# Mutating an antibody Fv against catechol 2,3-dioxygenase

The target was catechol 2,3-dioxygenase from Pseudomonadota.

Target sequence: MSAISHITLGTNDIERAGKFYDEVLGLLGFDRLPKPPGKPPAYEKDGMPTIYIYPPEDGRPATWGNGTHIAFIADTRETVKAFHASALRLGGSCAGEPGPRPHYGENYYAAYIRDPDGNKLQAVCYSVTDQAHEPEE

Starting Fv, numbered sequentially along each chain: VH: EVQLVQSGAEVKKPGASVKVSCKASGYTFTKYLIHWVRQAPGQGLEWIGYINPGNGSTTYRRKFQGRVTMTADTSTSTVYMELSSLRSEDTAVYYCARRKRPNPYPGYWGQGTLVTVSS VL: DVQVTQSPSSLSASVGDRVTITCRSSQSIDGEFTRNSLSWYLHKPGKAPQLLIYEVSFRASGVPDRFSGSGSGTDFTLTISSLQPEDFATYYCQQRIFFRGTFGQGTKVEIK

Modelled complex:
Amino acid sequence: MSAISHITLGTNDIERAGKFYDEVLGLLGFDRLPKPPGKPPAYEKDGMPTIYIYPPEDGRPATWGNGTHIAFIADTRETVKAFHASALRLGGSCAGEPGPRPHYGENYYAAYIRDPDGNKLQAVCYSVTDQAHEPEE
Amino acid sequence: EVQLVQSGAEVKKPGASVKVSCKASGYTFTKYLIHWVRQAPGQGLEWIGYINPGNGSTTYRRKFQGRVTMTADTSTSTVYMELSSLRSEDTAVYYCARRKRPNPYPGYWGQGTLVTVSS
Amino acid sequence: DVQVTQSPSSLSASVGDRVTITCRSSQSIDGEFTRNSLSWYLHKPGKAPQLLIYEVSFRASGVPDRFSGSGSGTDFTLTISSLQPEDFATYYCQQRIFFRGTFGQGTKVEIK
């Protein structure tokens, strides 16, 4: 069992969050869990903690702590670029252009974004671009 | 097309072990959990556990803890379920299964492997 | 591990009957941050189990609309509104907590 059960990100608009994360997390292999209309979105990928995008339980506006972010593994450098581009198109903002980060590792390739509620997210690929690190079937 | 193809039927004596294979094809083997489920004659379906082929981690139902071992061989895209210290109650059809996206529930199933434990 | 109990263990019914099967879990699915849900399967001897209902009430692809699911908390129901000849099978509920699944003991539906 994973040591992390789930991750919750705050949102001020669950419909907007659903539109954003359906595509952004979809690129990373997450699927939206089926729920009745009007319920906050949630996302699942086999073997991973569940990602909830919820309004705060106390009813106050959602915030995100300065200096925190979540990094997701991307299979390819093209996925990292697509993650960043889709996030910007869907109302997020850039927090770091797609590119190498050599002081973190030779093949470390990452992009950083903020969602429309200010939550910071990263996609990172540890493989060289345009080379298969494992055959796909 | 996602396929899960299991090894053939086995007959074992009490106290022995059995190892059932499940060969996966049609998808990226390391990206999905493989579940094992069994059904004894006249009994219901019973979830045994799962393996993450990407990192080898396993989760077993408590009833099977200590008797079951699941492994994965990424070079052949095959998972194995080994059940030791067999008893007559372990006679069952054993299935491997994978979720069928977008549902989080098993939707691709192997054909089943009959394991018979008799003296 | 969670316990899941079905009722009845078996039933006899005629084609066209409305059939109701219940499932009770030892652990509520109402937890806010617990990934916990309930599904229903149909199983015929010699065949792999077939998913009918997931997330309590959603029909899986290709499942006829005579099948419906309902419930909350610890108590759930599968209803077949008009039993057809092909519906002879054993029906299982399954509670899933994250990726762990627990099946009920099954309900065998037989023709009268």

All structures and binding outcomes here are computed predictions, not measurements.

## 1. Heavy-chain N52R

Asn52, in CDR-H2, grazed target Gly47. Replacing it with arginine was predicted to weaken binding severely relative to the starting design. The variant could not be placed reliably on the target, so no contacts explained the loss.

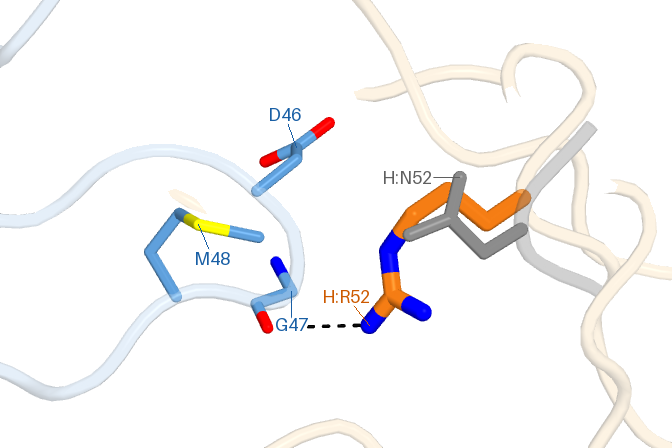
Heavy-chain N52R, with the old side chain in gray, the new one in orange, and target Asp46, Gly47 and Met48 in blue. The close-ups each come from a single predicted structure, whose polar contacts are dashed; the text counts only contacts that most of the models share.

## 2. Heavy-chain P104L

Pro104, in CDR-H3, lightly touched target Glu44. Leucine was computed to be unfavorable and yielded no dependable model of the complex. Proline restricts the backbone, so removing it may have loosened the loop.

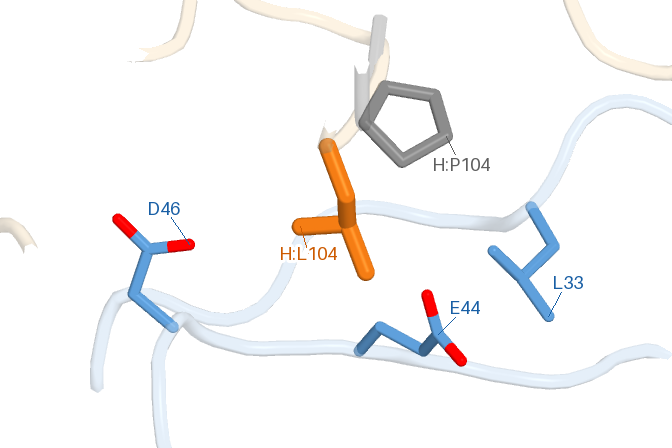
Heavy-chain P104L with target Leu33, Glu44 and Asp46.

## 3. Heavy-chain Y32R

Tyr32, in CDR-H1, made marginal contact with target Asp46. The arginine variant was inferior by the score, and the starting design remained the current lead. Its binding position was uncertain; perhaps the aromatic ring had supported the antibody's own loops.

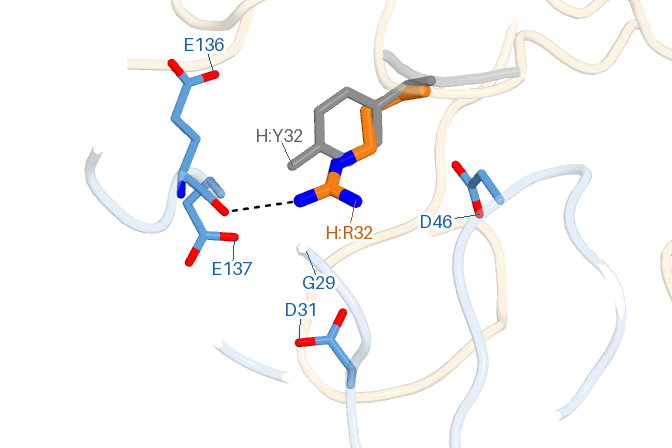
Heavy-chain Y32R with target Asp31, Asp46, Glu136 and Glu137.

## 4. Light-chain F98R

Phe98, in CDR-L3, rested against target Ser5. Arginine brought a predicted gain, making this variant the current lead.

Arg98 only brushed Ser5, and light-chain Phe33 lost its packing against target Tyr52. The contacts did not explain the gain, although a polar side chain may suit the hydroxyl-bearing target residues here better than a phenyl ring.

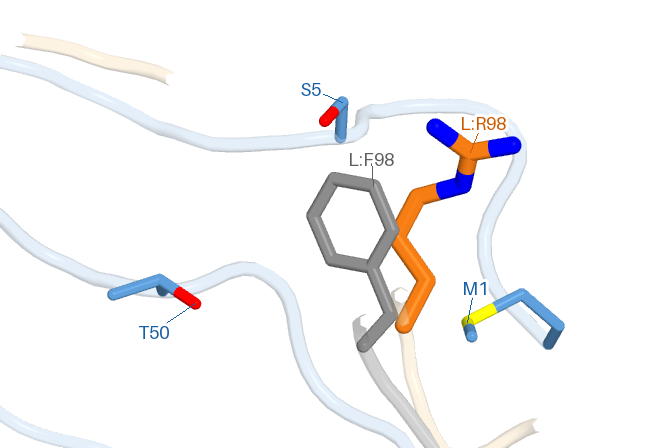
Light-chain F98R with target Met1, Ser5 and Thr50.

## 5. Heavy-chain N52F

Asn52 still scarcely reached target Gly47. Phenylalanine was predicted to strengthen binding and was carried forward.

The ring lay against target Asp46 and Gly47, and heavy-chain Pro102 settled against target Asp31. Heavy-chain Leu33 and light-chain Phe99 lost their packing with Gly47, as did light-chain Phe58 with target Pro34. Glycine leaves the backbone exposed, and a flat ring probably covers it better than a short amide or a flexible, charged arginine.

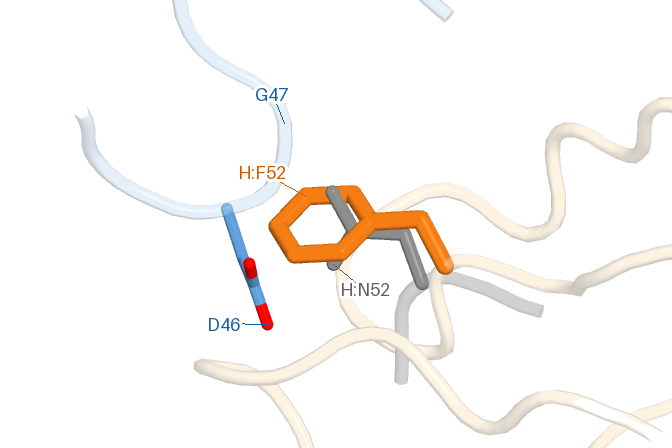
Heavy-chain N52F with target Asp46 and Gly47.

## 6. Heavy-chain P102T

In the current lead, CDR-H3 Pro102 leaned on target Asp31. Threonine produced a large predicted loss. No trustworthy pose emerged, but proline's ring may have held a loop shape that threonine could not maintain.

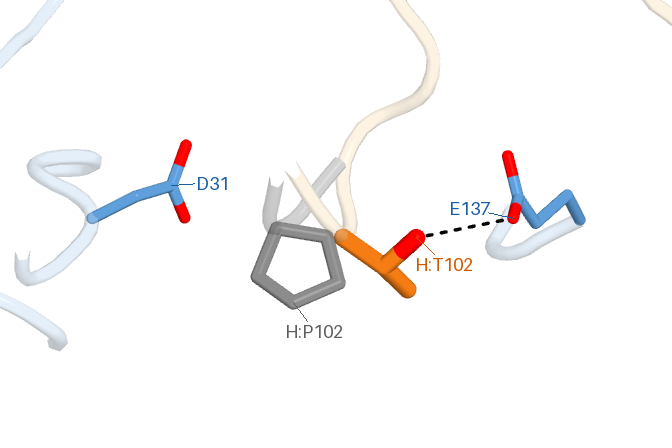
Heavy-chain P102T with target Asp31 and Glu137.

## 7. Heavy-chain Y27L

Tyr27, in CDR-H1, had no consistent contact with the target. Leucine was predicted to be damaging and was not kept.

Leu27 skimmed target Ala132. Light-chain Arg35 gained a salt bridge to target Glu44, and light-chain Phe58 returned to target Pro34, but heavy-chain Pro102 and Pro104 lost their packing against target Asp31 and Pro34, respectively. Tyrosine may therefore have helped position CDR-H3 indirectly.

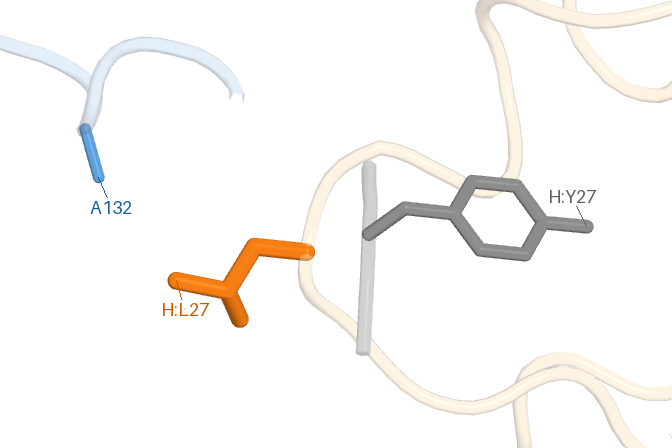
Heavy-chain Y27L with target Ala132, the old binder overlaid on the new pose.

## 8. Heavy-chain N103L

Asn103 sat between the CDR-H3 prolines without steadily engaging the target. The leucine variant was superior by the score and became the current lead.

Leu103 just reached target Pro34. Light-chain Glu55 gained packing against target Lys35 and Pro36, and heavy-chain Tyr108 against target Glu137, while heavy-chain Pro102 eased away from target Asp31. A nonpolar side chain plausibly suited this proline-rich target loop, though the benefit may have come from the surrounding shifts.

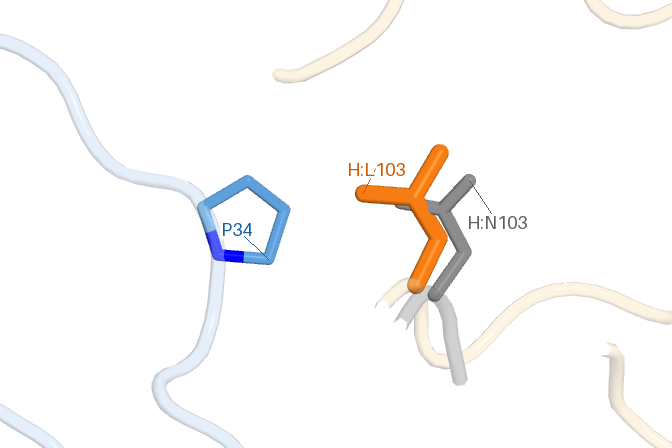
Heavy-chain N103L with target Pro34.

## 9. Heavy-chain P102Y

Pro102 now only grazed target Asp31 and Arg32. Tyrosine was computed to be strongly unfavorable, and the complex could not be modelled with confidence. Such sensitivity at a lightly contacting position again suggested a role in loop shape.

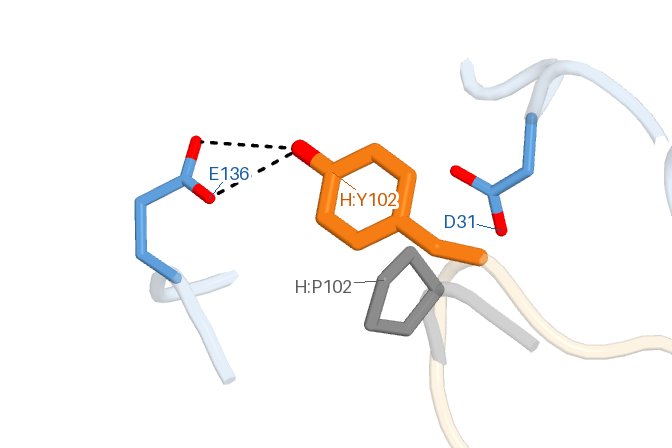
Heavy-chain P102Y with target Asp31 and Glu136.

## 10. Light-chain R98G

By this stage, Arg98 lay against target Ser5 and hydrogen-bonded to its backbone and to target Thr50. Glycine was predicted to be tolerated, with essentially no change, and the current lead kept arginine.

Gly98 made no stable target contact. Arginine's hydrogen bonds may have only just repaid the cost of immobilizing and desolvating a long, charged side chain.

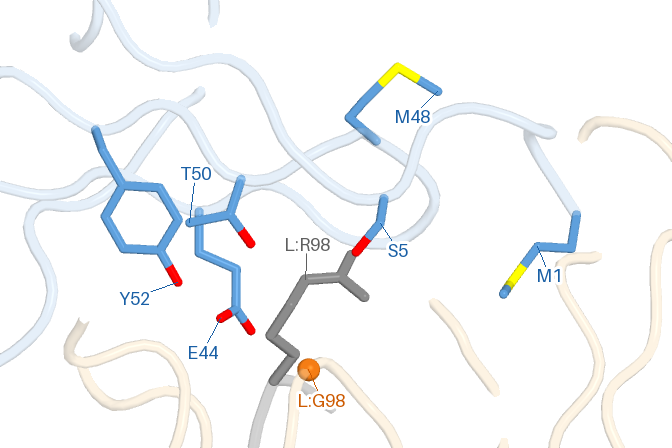
Light-chain R98G with target Ser5, Thr50 and Tyr52.

## 11. Light-chain T34Q

Thr34, in CDR-L1, brushed target Lys35 and Tyr54. Glutamine left predicted binding about the same and was not adopted.

Gln34 formed a backbone hydrogen bond with Lys35 and rested against target Lys39. Contacts with flexible, probably exposed lysines may add little, since water competes for the same groups.

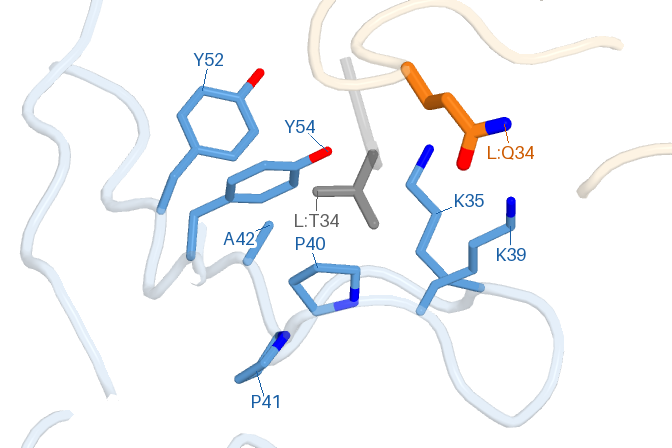
Light-chain T34Q with target Lys35, Lys39 and Tyr54.

## 12. Heavy-chain P104E

Pro104 now nestled against target Leu33 and Pro34. Glutamate was predicted to be highly damaging.

Glu104 held no steady target contact. Light-chain Arg35 lost its hydrogen bond to target His6 and its packing against target Tyr52, and heavy-chain Tyr108 left target Glu137, although light-chain Glu32 reached target Tyr54. A charge probably suited the nonpolar patch poorly. Since leucine had also been unfavorable, proline's shape likely mattered too.

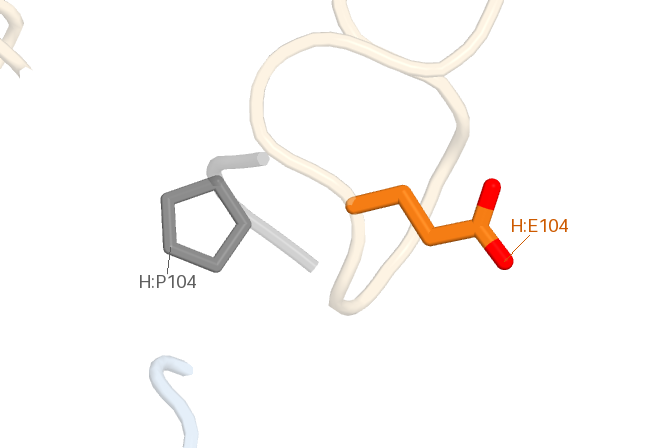
Heavy-chain P104E, the old binder overlaid on the new pose, with no target residue near enough to draw.

## 13. Light-chain N36E

Asn36, in CDR-L1, made glancing contact with target Lys35. Glutamate was predicted to be advantageous and joined the current lead.

Glu36 also only grazed Lys35. Light-chain Phe33 gained packing against target Pro55 and Glu57, and light-chain Arg98 met target His6 while losing its hydrogen bond to target Thr50. Heavy-chain Tyr108 parted from target Glu137. Longer-range attraction to Lys35 or a reseating of the light-chain loops could account for the gain.

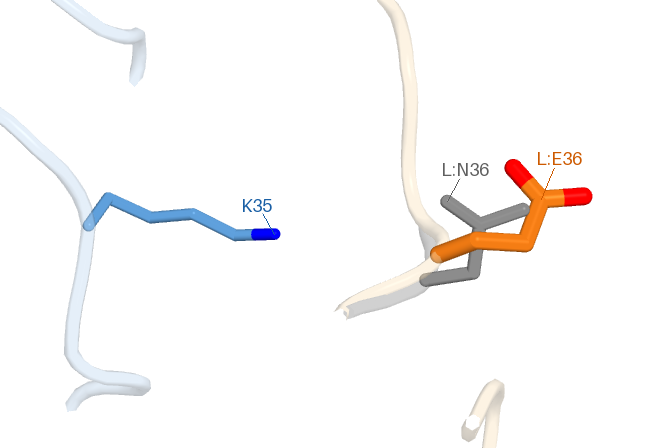
Light-chain N36E with target Lys35.

## 14. Light-chain R98G

Arg98 now hydrogen-bonded to target Ser5 and Tyr52 and lay against target His6, Thr50 and Tyr52. In this background, glycine was predicted to weaken binding, so arginine stayed.

Gly98 merely skimmed target Glu44, and light-chain Gly31 lost its backbone hydrogen bond to target Lys39. New packing elsewhere, including light-chain Arg35 against target His6, did not compensate. Arginine had apparently become more useful once seated against the target's strands, showing how a mutation's effect can depend on its background.

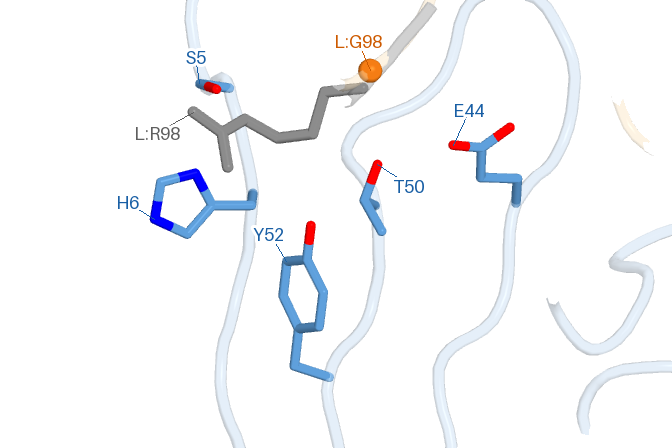
Light-chain R98G with target Ser5, His6, Glu44, Thr50 and Tyr52.

## 15. Heavy-chain R101T

Arg101, in CDR-H3, formed a salt bridge with target Asp31. Threonine gave a predicted loss. The short, neutral side chain hardly reached Asp31, making the missing charge pair the likely cause.

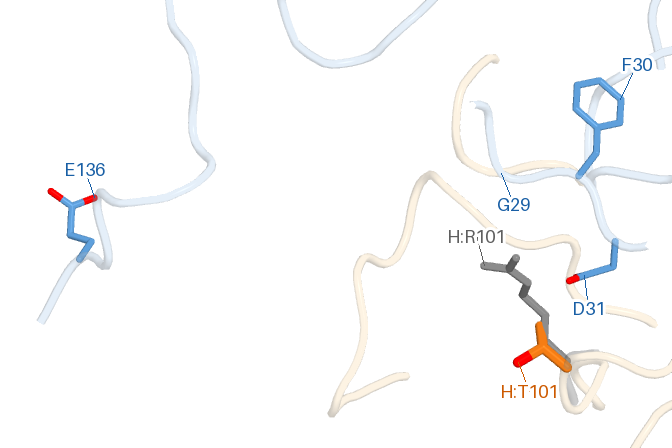
Heavy-chain R101T with target Gly29, Phe30, Asp31 and Glu136.

## 16. Heavy-chain P102R

Pro102 was in faint contact with target Asp31. The arginine variant was far inferior to the current lead by the score.

Arg102 made a salt bridge and a backbone hydrogen bond with Asp31, and heavy-chain Arg101 engaged target Glu137. However, light-chain Gly31 lost its hydrogen bond to target Lys39, and light-chain Phe33 and Glu55 lost packing against target Glu57 and Lys35, respectively. As with threonine and tyrosine, removing proline may have reshaped CDR-H3, at a cost the new charge pair could not offset.

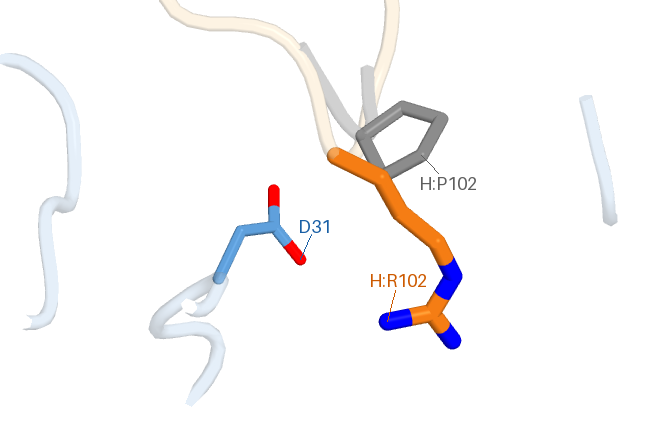
Heavy-chain P102R with target Asp31.

## The final design

The best design was variant 13, combining heavy-chain N52F/N103L with light-chain N36E/F98R. It was far superior to the starting design by the score, and its interface was modelled with confidence.

Final sequence: VH: EVQLVQSGAEVKKPGASVKVSCKASGYTFTKYLIHWVRQAPGQGLEWIGYIFPGNGSTTYRRKFQGRVTMTADTSTSTVYMELSSLRSEDTAVYYCARRKRPLPYPGYWGQGTLVTVSS VL: DVQVTQSPSSLSASVGDRVTITCRSSQSIDGEFTRESLSWYLHKPGKAPQLLIYEVSFRASGVPDRFSGSGSGTDFTLTISSLQPEDFATYYCQQRIRFRGTFGQGTKVEIK

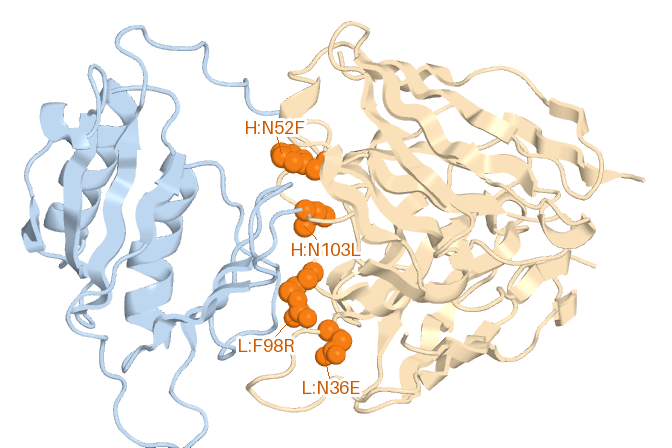
The final complex, with the target in pale blue, the binder in pale orange and the side chains that differ from the start as orange spheres.

## What this target wants from a binder

The predictions favor positive charges facing the target's acidic loops. In the final model, heavy-chain Arg99 paired with target Asp31 and Asp46, and heavy-chain Arg101, Lys31 and Arg98 with target Asp31, Asp75 and Glu137, respectively. Light-chain Arg96 paired with target Glu44. Of these, only Arg101 was tested by mutation. Near target Lys35 the preference appears to reverse, with glutamates at light-chain positions 36 and 55.

For packing, the predictions favor an aromatic ring at heavy-chain position 52, over target Asp46 and Gly47, and nonpolar heavy-chain Leu103 and Pro104 beside target Pro34. Light-chain Phe33 and Phe99 supplied further modelled packing, around target Tyr54 and Glu44. The strand surface around target His6 and Tyr52 appears to suit long, hydrogen-bonding side chains such as light-chain Arg35 and Arg98.

The predictions argue against replacing heavy-chain Pro102 or Pro104, trading heavy-chain Tyr27 for leucine, or placing arginine at heavy-chain positions 32, 52 or 102 merely because an acidic target residue lies nearby.